# Side-chain changes in a nanobody against an antibiotic biosynthesis monooxygenase

Target, a bacterial antibiotic biosynthesis monooxygenase: MKRVLMALLALAFAACGQQSKVDMQEKYEDRLVRLSKIEVYEEYLDEYLSFVGEVGRTSVEQEEGVLTLFSVQEKERPCHITILEIYADRAAYEHHIATPHFQKYKQGTLHMVKSLELCDGKALVPDMLIKNK

Starting nanobody (numbered sequentially, as is the target): QVQLQESGGGLVQAGGSLRLSCAVSGSTISINILDWYRQAPGKQRELVASLTRGGIAYYADSVKGRFTITRDNAKNTVYLQMNSLKPEDTAVYYCHARLYIGPGFDYLKHYWGQGTQVTVSS

Folding the sequences together gives this model.
């Protein structure tokens, strides 16, 4: 009984470790990684920045599957914004685009966008995190 | 496919008026924004006016108060009424459509007309 329990625990630890490694690998494999390169008309810049900030914060806070929506404004070209988007998987992305906060952002900004380029990508270091200060 | 055809350009005296028309055909229900652009000789093409599907209009500062963009849904036609025309308004005017494609509005497509010349003489 004692040797059988030890053997079962050893198998459980081995199986658990393999499952955790497989889960982490599957997690990273399924991620959607995208750069959204957005140019807005100058007349709408300030209003657009408010929309993109709100949707980014709301999405990351409320949706477990939205890992980041990190928006960056170019200093020399202030009307050019790039968003690093990372979703846990395709289902997370499909949920995100159905949310009221995404629809508020998208419907509210359609006329502000002069150009849009989406670049699907791959994270080179998928467990890299932005450090807190 | 969306197709756009402008008409109504021509020669007009300064202070006069013109109305440009743009016939819109094809998959028009998906169009999100209708625009008028213009391009003067030696200059870049610039946005003049925009009309959202919801009826919100926007104008460049140089034409605000003088130009009006409207749409007649029954005729599938967008108009640019140009009043108090100045020589600086001389350009080729283009009808333009913006269409967002995909479930997340992931792809922005642009459709252009061939342009119509407007010449404002002093």
């Amino acid at each position: 009984m004692k040797r059988v329990l030890m053997a079962l625990l050893a198998l459980a630890f081995a199986a658990c470790g393999q499952q955790s490694k497989v889960d982490m690998q599957e997690k990273y494999e399924d991620r959607l990684v995208r750069l959204s390169k957005i140019e807005v008309y100058e007349e709408y810049l300030d209003e657009y920045l408010s929309f993109v900030g709100e949707v980014g914060r709301t999405s990351v806070e409320q949706e477990e599957g939205v890992l980041t929506l990190f928006s960056v404004q170019e200093k020399e070209r202030p009307c050019h914004i790039t968003i690093l988007e990372i979703y846990a998987d395709r289902a997370a992305y499909e949920h995100h685009i159905a949310t009221p906060h995404f629809q508020k952002y998208k419907q509210g900004t359609l006329h502000m966008v002069k150009s849009l380029e989406l670049c699907d990508g791959k994270a080179l270091v998928p467990d890299m995190l932005i450090k807190n200060k | 496919q969306v197709q756009l055809q402008e008409s109504g350009g021509g020669l007009v005296q300064a202070g006069g008026s013109l109305r440009l028309s743009c016939a819109v055909s094809g998959s028009t229900i998906s169009i999100n924004i209708l625009d008028w652009y213009r391009q003067a000789p030696g200059k870049q093409r610039e946005l003049v006016a925009s009309l959202t599907r919801g009826g919100i209009a926007y104008y460049a500062d140089s034409v605000k108060g003088r130009f009006t963009i409207t749409r007649d849904n029954a005729k599938n036609t967008v108009y640019l009424q140009m009043n108090s025309l100045k020589p600086e308004d001389t350009a080729v005017y283009y009808c333009h459509a913006r269409l967002y494609i995909g479930p997340g509005f992931d792809y922005l497509k642009h459709y252009w007309g061939q342009g119509t010349q407007v010449t404002v003489s002093s």

Every structure and binding effect described here, however plausible, is computed and not measured.

1. The first trial combines Leu99Ile, Phe105Gly and Asp106Glu in the binder's CDR3 loop. Leu99 has no steady target contact, while Phe105 packs against target Lys106 and hydrogen-bonds to it through the backbone. Asp106 forms a salt bridge with target Arg34, hydrogen-bonds to Tyr93 and rests on Leu118. The modelled interface improves, and all three changes are kept. Ile99 also lacks steady contact, and Gly105 retains the backbone bond. Glu106 loses the salt bridge but keeps the other contacts and adds packing on Tyr93, while binder Tyr100 now lies against target Lys106. Glutamate's extra methylene may suit this partly nonpolar patch, though no single change can be credited.

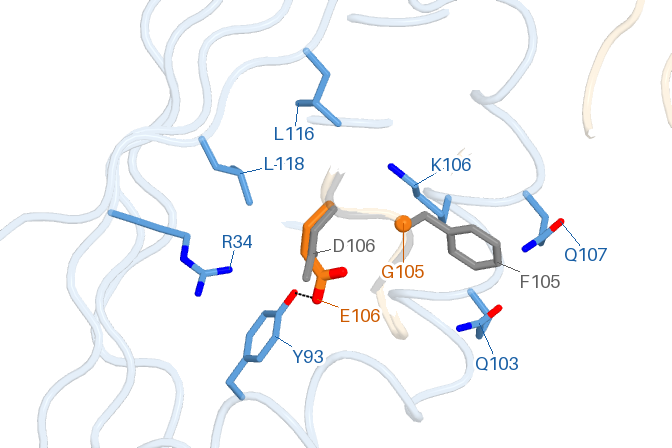
Asp106Glu and Phe105Gly near target Arg34, Tyr93, Lys106 and Leu118, with old side chains gray, new ones orange and target residues blue. Only one of the repeated predictions is pictured each time, with dashes for its possible hydrogen bonds; the text counts only contacts that most of the models share.

2. Arg98Asn shortens a CDR3 side chain that packs on target His111 and hydrogen-bonds to the backbone of target Leu110, His111 and Val113. The variant ranks lower than the best design so far and is dropped. Asn98 only grazes target Lys114, and the binder shifts. Its Asn32 and Arg53 find new contacts, but Ile33 loses its packing and Tyr37 its hydrogen bond to target Tyr41. Asparagine is probably too short to reach the backbone carbonyls at the end of the target helix.

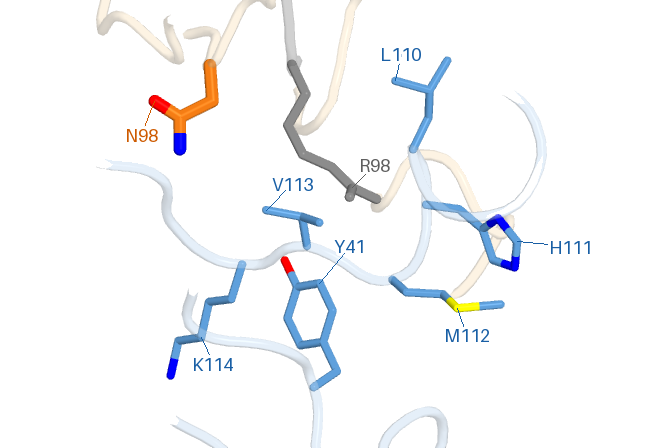
Arg98Asn beside target Leu110, His111, Val113 and Lys114.

3. Glu106Phe places an aromatic ring where the binder's glutamate hydrogen-bonds to target Tyr93 and packs on Tyr93 and Leu118. The predicted effect is strongly negative, so glutamate stays. No reliable binding arrangement emerges. Phenylalanine cannot replace the hydrogen bond, and its rigid ring may fit poorly where a flexible acid sat.

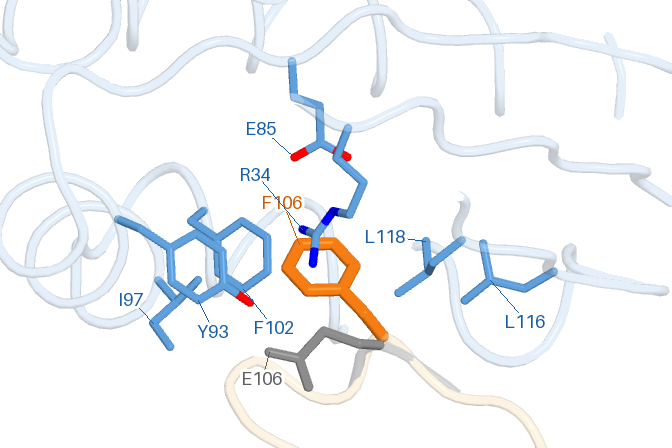
Glu106Phe with target Arg34, Tyr93, Ile97 and Leu118.

4. Gly54Asp adds an acidic side chain at a CDR2 position with no steady target contact. The result is a better predicted binder and becomes the best design so far. Asp54 makes no steady contact either, so the contacts do not explain the gain. An effect on loop shape or overall charge is possible.

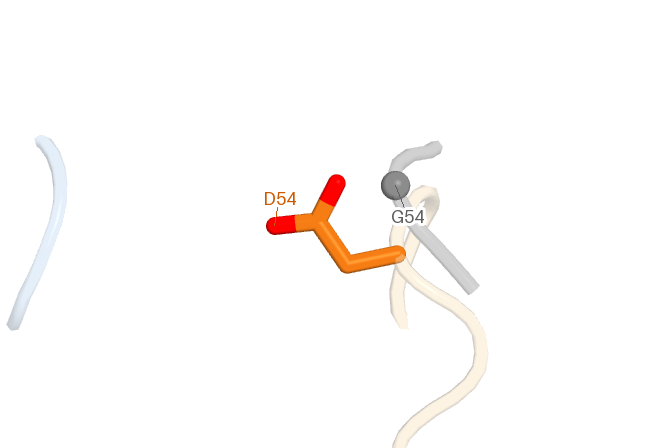
Gly54Asp, with no target residue close enough to be drawn.

5. In CDR1, Ile33Tyr replaces a side chain that packs on target Leu110 and His111. The modelled interface deteriorates sharply, and the change is discarded. The variant cannot be placed on the target with confidence. A likely reading is that the space against this helix is too tight for a large ring with a polar tip.

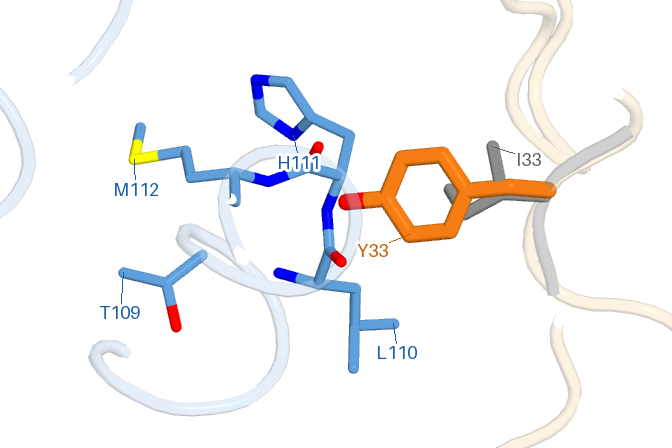
Ile33Tyr laid onto the earlier design's pose, near target Leu110 and His111.

6. Arg98Trp, Tyr100Val and Gly105Asp are made together in CDR3. Arg98 bonds to the target backbone at His111 and Val113 and packs on His111. Tyr100 lies on target Lys106 and Leu110 and bonds to the Leu110 backbone, while Gly105 makes its backbone bond to Lys106. The combination ranks far lower and is set aside. Its position on the target is uncertain. Losing both the arginine's hydrogen-bonding group and the tyrosine's ring is a plausible cause, but the three effects cannot be separated.

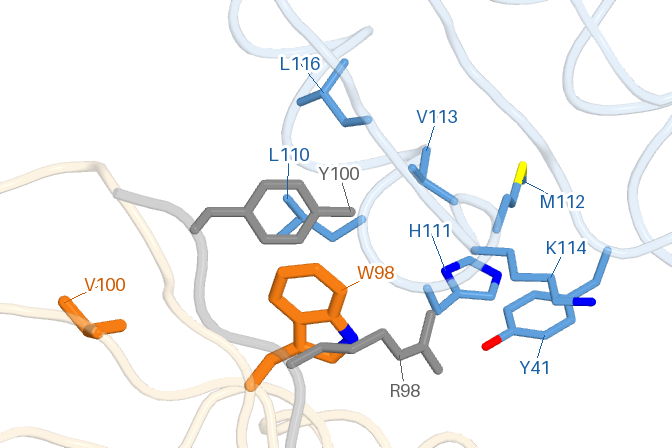
Arg98Trp and Tyr100Val laid onto the earlier design's pose, near target Leu110, His111 and Val113.

7. Asn32Lys lengthens and charges a CDR1 residue that only brushes target Leu110. The modelled interaction gets much weaker, and asparagine is retained. Lys32 has no steady target contact, and so small a loss does not account for the result. Asparagine may help to shape the loop, or a positive charge may be unwelcome here.

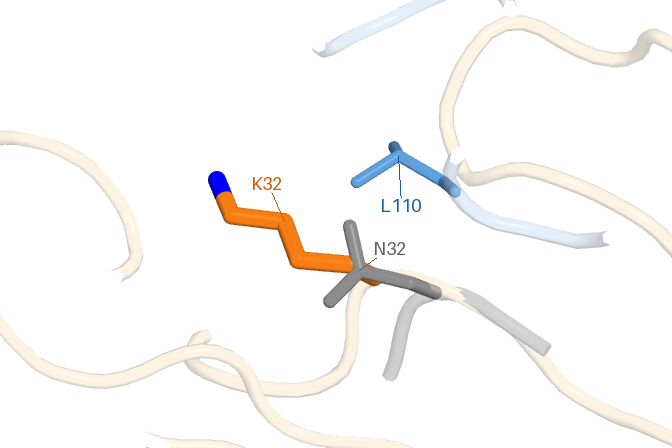
Asn32Lys near target Leu110.

8. This trial joins Pro103Phe, Gly104Tyr and Tyr107Arg in CDR3. Pro103 packs on target Ile97, Gly104 lies lightly against target Tyr93, Ile97, Phe102 and Lys106, and Tyr107 packs on target Leu118. The variant is a much poorer predicted binder and is not kept. The binder shifts, with Tyr104 taking over Ile97, Phe103 making no steady contact and Arg107 just reaching target Leu116. Binder Glu106 also loses Tyr93, and binder Leu108 loses Leu116. Proline and glycine may allow a compact turn that bulky rings disrupt, although the arginine could contribute too.

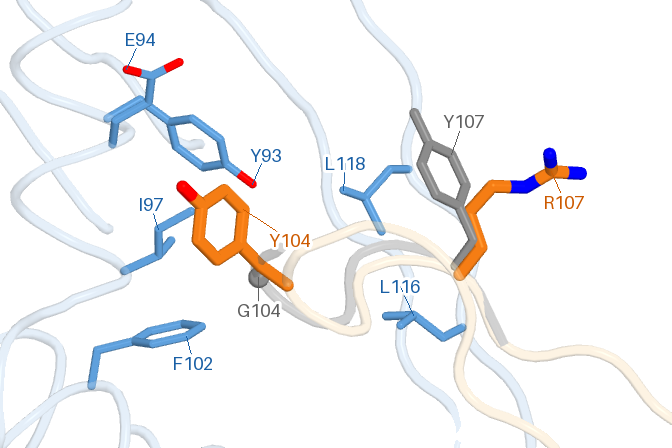
Gly104Tyr and Tyr107Arg among target Tyr93, Ile97, Phe102, Leu116 and Leu118.

9. Tyr58Gln removes a CDR2 ring that, in the best design so far, packs on target His111. The predicted effect is large and negative, so tyrosine remains. Gln58 still meets His111 and also touches target Tyr44, but binder Leu108 loses its packing on target Leu116. A flexible amide may support the histidine less well than tyrosine's broad face does.

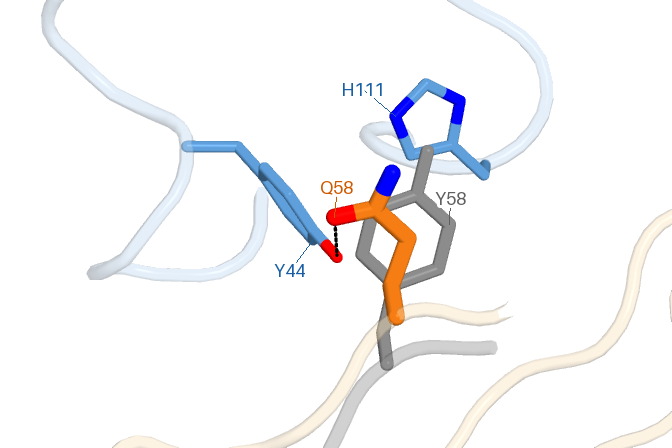
Tyr58Gln beside target Tyr44 and His111.

10. Thr52His in CDR2 is paired with Tyr100Trp and Tyr107Arg in CDR3. Thr52 now has no steady target contact, Tyr100 packs on target Lys106 and Leu110 and bonds to the Leu110 backbone, and Tyr107 covers target Leu118. The modelled interface deteriorates markedly, and none of the changes is carried forward. His52 grazes target His111. Trp100 extends its packing to target Val113 and Leu116 but lacks the hydrogen bond, while Arg107 leaves Leu118 and only skims Leu116. The wider packing apparently fails to offset these losses, whose separate costs are unknown.

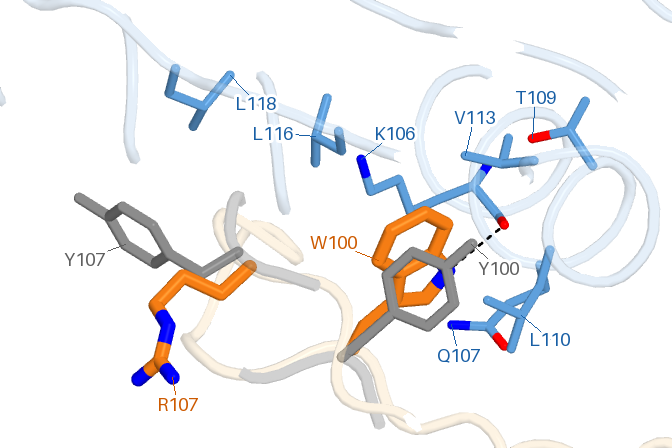
Tyr100Trp and Tyr107Arg with target Lys106, Leu110, Val113, Leu116 and Leu118.

11. Ile33Val trims one carbon from the CDR1 side chain resting on target Leu110 and His111. The modelled interaction is essentially unchanged, and the best design so far keeps isoleucine. Val33 packs on the same residues, which suggests that a smaller aliphatic group is enough to maintain this contact.

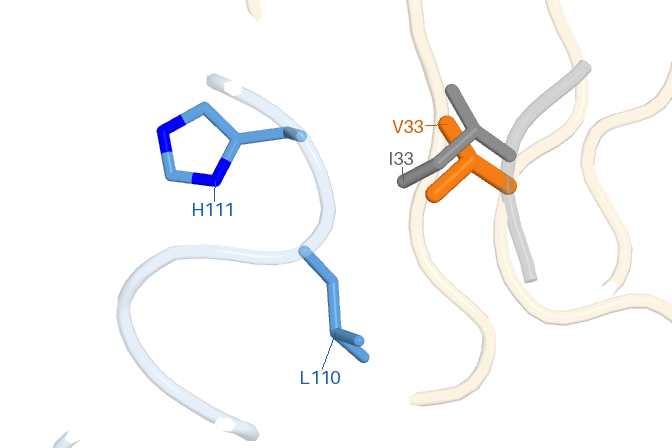
Ile33Val against target Leu110 and His111.

12. Tyr100Ala, Gly105Leu and His110Asp all alter CDR3. Tyr100 holds target Lys106 and Leu110, Gly105 makes its backbone bond to Lys106, and the binder's His110 hydrogen-bonds to the backbone of target Lys114. The design ranks much lower and is abandoned. The prediction settles on no dependable complex. Alanine removes a ring, leucine restricts a flexible backbone, and aspartate cannot donate a hydrogen bond as histidine can. Any of these could be responsible.

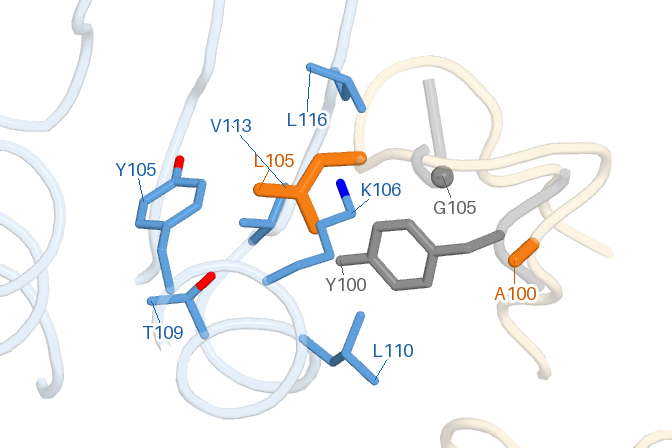
Tyr100Ala and Gly105Leu laid onto the earlier design's pose, near target Lys106 and Leu110.

13. Ile33Leu, Ala57Gly and Tyr100Trp change one residue in each CDR. Ile33 packs on target Leu110 and His111, Ala57 has no steady contact, and Tyr100 packs on target Lys106 and Leu110 while bonding to the Leu110 backbone. The modelled interaction gets far weaker, and the set is dropped. Leu33 keeps isoleucine's partners, and Gly57 gains none. Trp100 again spreads onto target Val113 and Leu116 without the hydrogen bond, and binder Leu108 loses Leu116. The resemblance to trial 10 casts suspicion on tryptophan without isolating it.

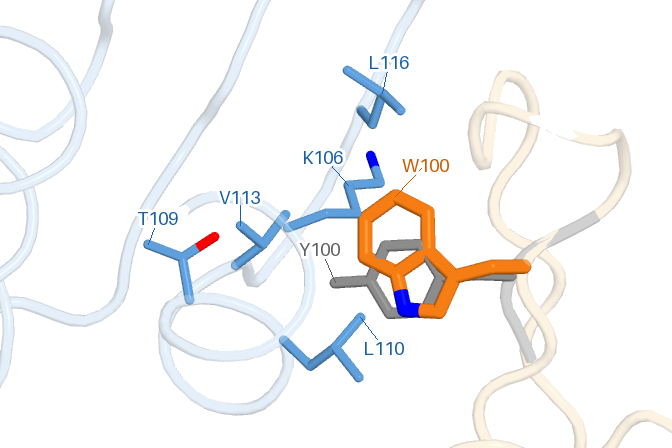
Tyr100Trp among target Lys106, Leu110, Val113 and Leu116.

14. Ile33Leu is now made alone, moving the branch point of the side chain that meets target Leu110 and His111. The predicted effect is positive, and the change is adopted. Leu33 has the same partners, so the gain probably reflects a better fit of shape. The loss in trial 13 therefore likely arises from Ala57Gly, Tyr100Trp or their combination.

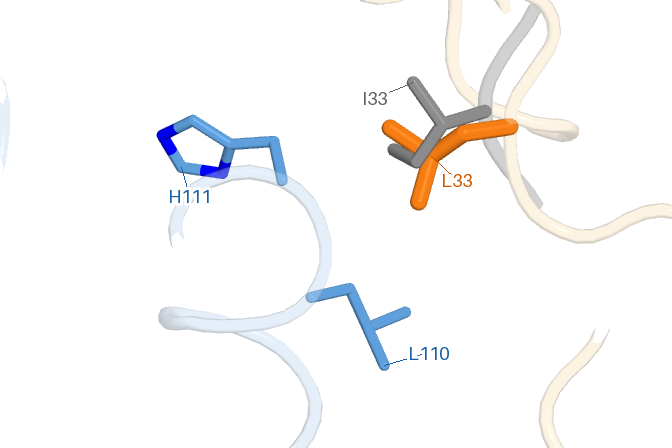
Ile33Leu against target Leu110 and His111.

15. Tyr58His substitutes a smaller, more polar ring for the CDR2 tyrosine on target His111. This makes a far poorer predicted binder, and tyrosine is kept. No trustworthy pose is found. Together with the glutamine result, this suggests that the site needs tyrosine's size or nonpolar surface, and that an aromatic ring alone is not enough.

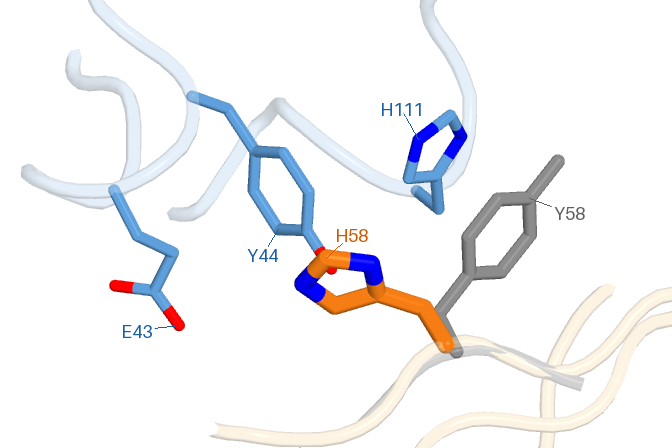
Tyr58His laid onto the earlier design's pose, near target Glu43, Tyr44 and His111.

The best design overall comes from trial 14 and carries Ile33Leu, Gly54Asp, Leu99Ile, Phe105Gly and Asp106Glu. It ranks far higher than the start, and its interface is predicted with confidence.

Final nanobody: QVQLQESGGGLVQAGGSLRLSCAVSGSTISINLLDWYRQAPGKQRELVASLTRDGIAYYADSVKGRFTITRDNAKNTVYLQMNSLKPEDTAVYYCHARIYIGPGGEYLKHYWGQGTQVTVSS

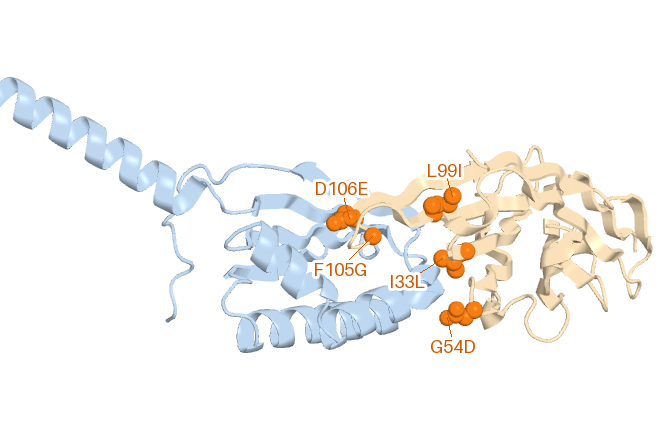
The final complex, with the target pale blue, the binder pale orange and side chains that differ from the start shown as orange spheres.

The predictions favor a binder that grips the helix end at target Leu110 and His111. This calls for an aliphatic residue at binder position 33, preferably leucine, and tyrosine at 58. Arg98 and Tyr100 combine packing with hydrogen bonds to the target backbone.

Around this center, binder Pro103 meets target Ile97, Gly105 bonds to Lys106, and Glu106 supplies a hydrogen-bonding partner for Tyr93. Binder Tyr107 and Leu108 cover the target strand at Ser115, Leu116 and Leu118, and binder His110 bonds to its backbone at Lys114. Framework Tyr37 and Leu47, never varied, hold target Tyr41. Asn32 and Asp54 are also favored, for reasons the contacts leave open.

The predictions argue against tyrosine at binder position 33, phenylalanine at 106, lysine at 32, asparagine at 98, and glutamine or histidine at 58. Replacing Tyr100 or Tyr107, or adding bulk at 103 and 104, fares poorly too, though only in combined changes. Close fit and preserved backbone hydrogen bonds appear to matter more to this target than larger side chains.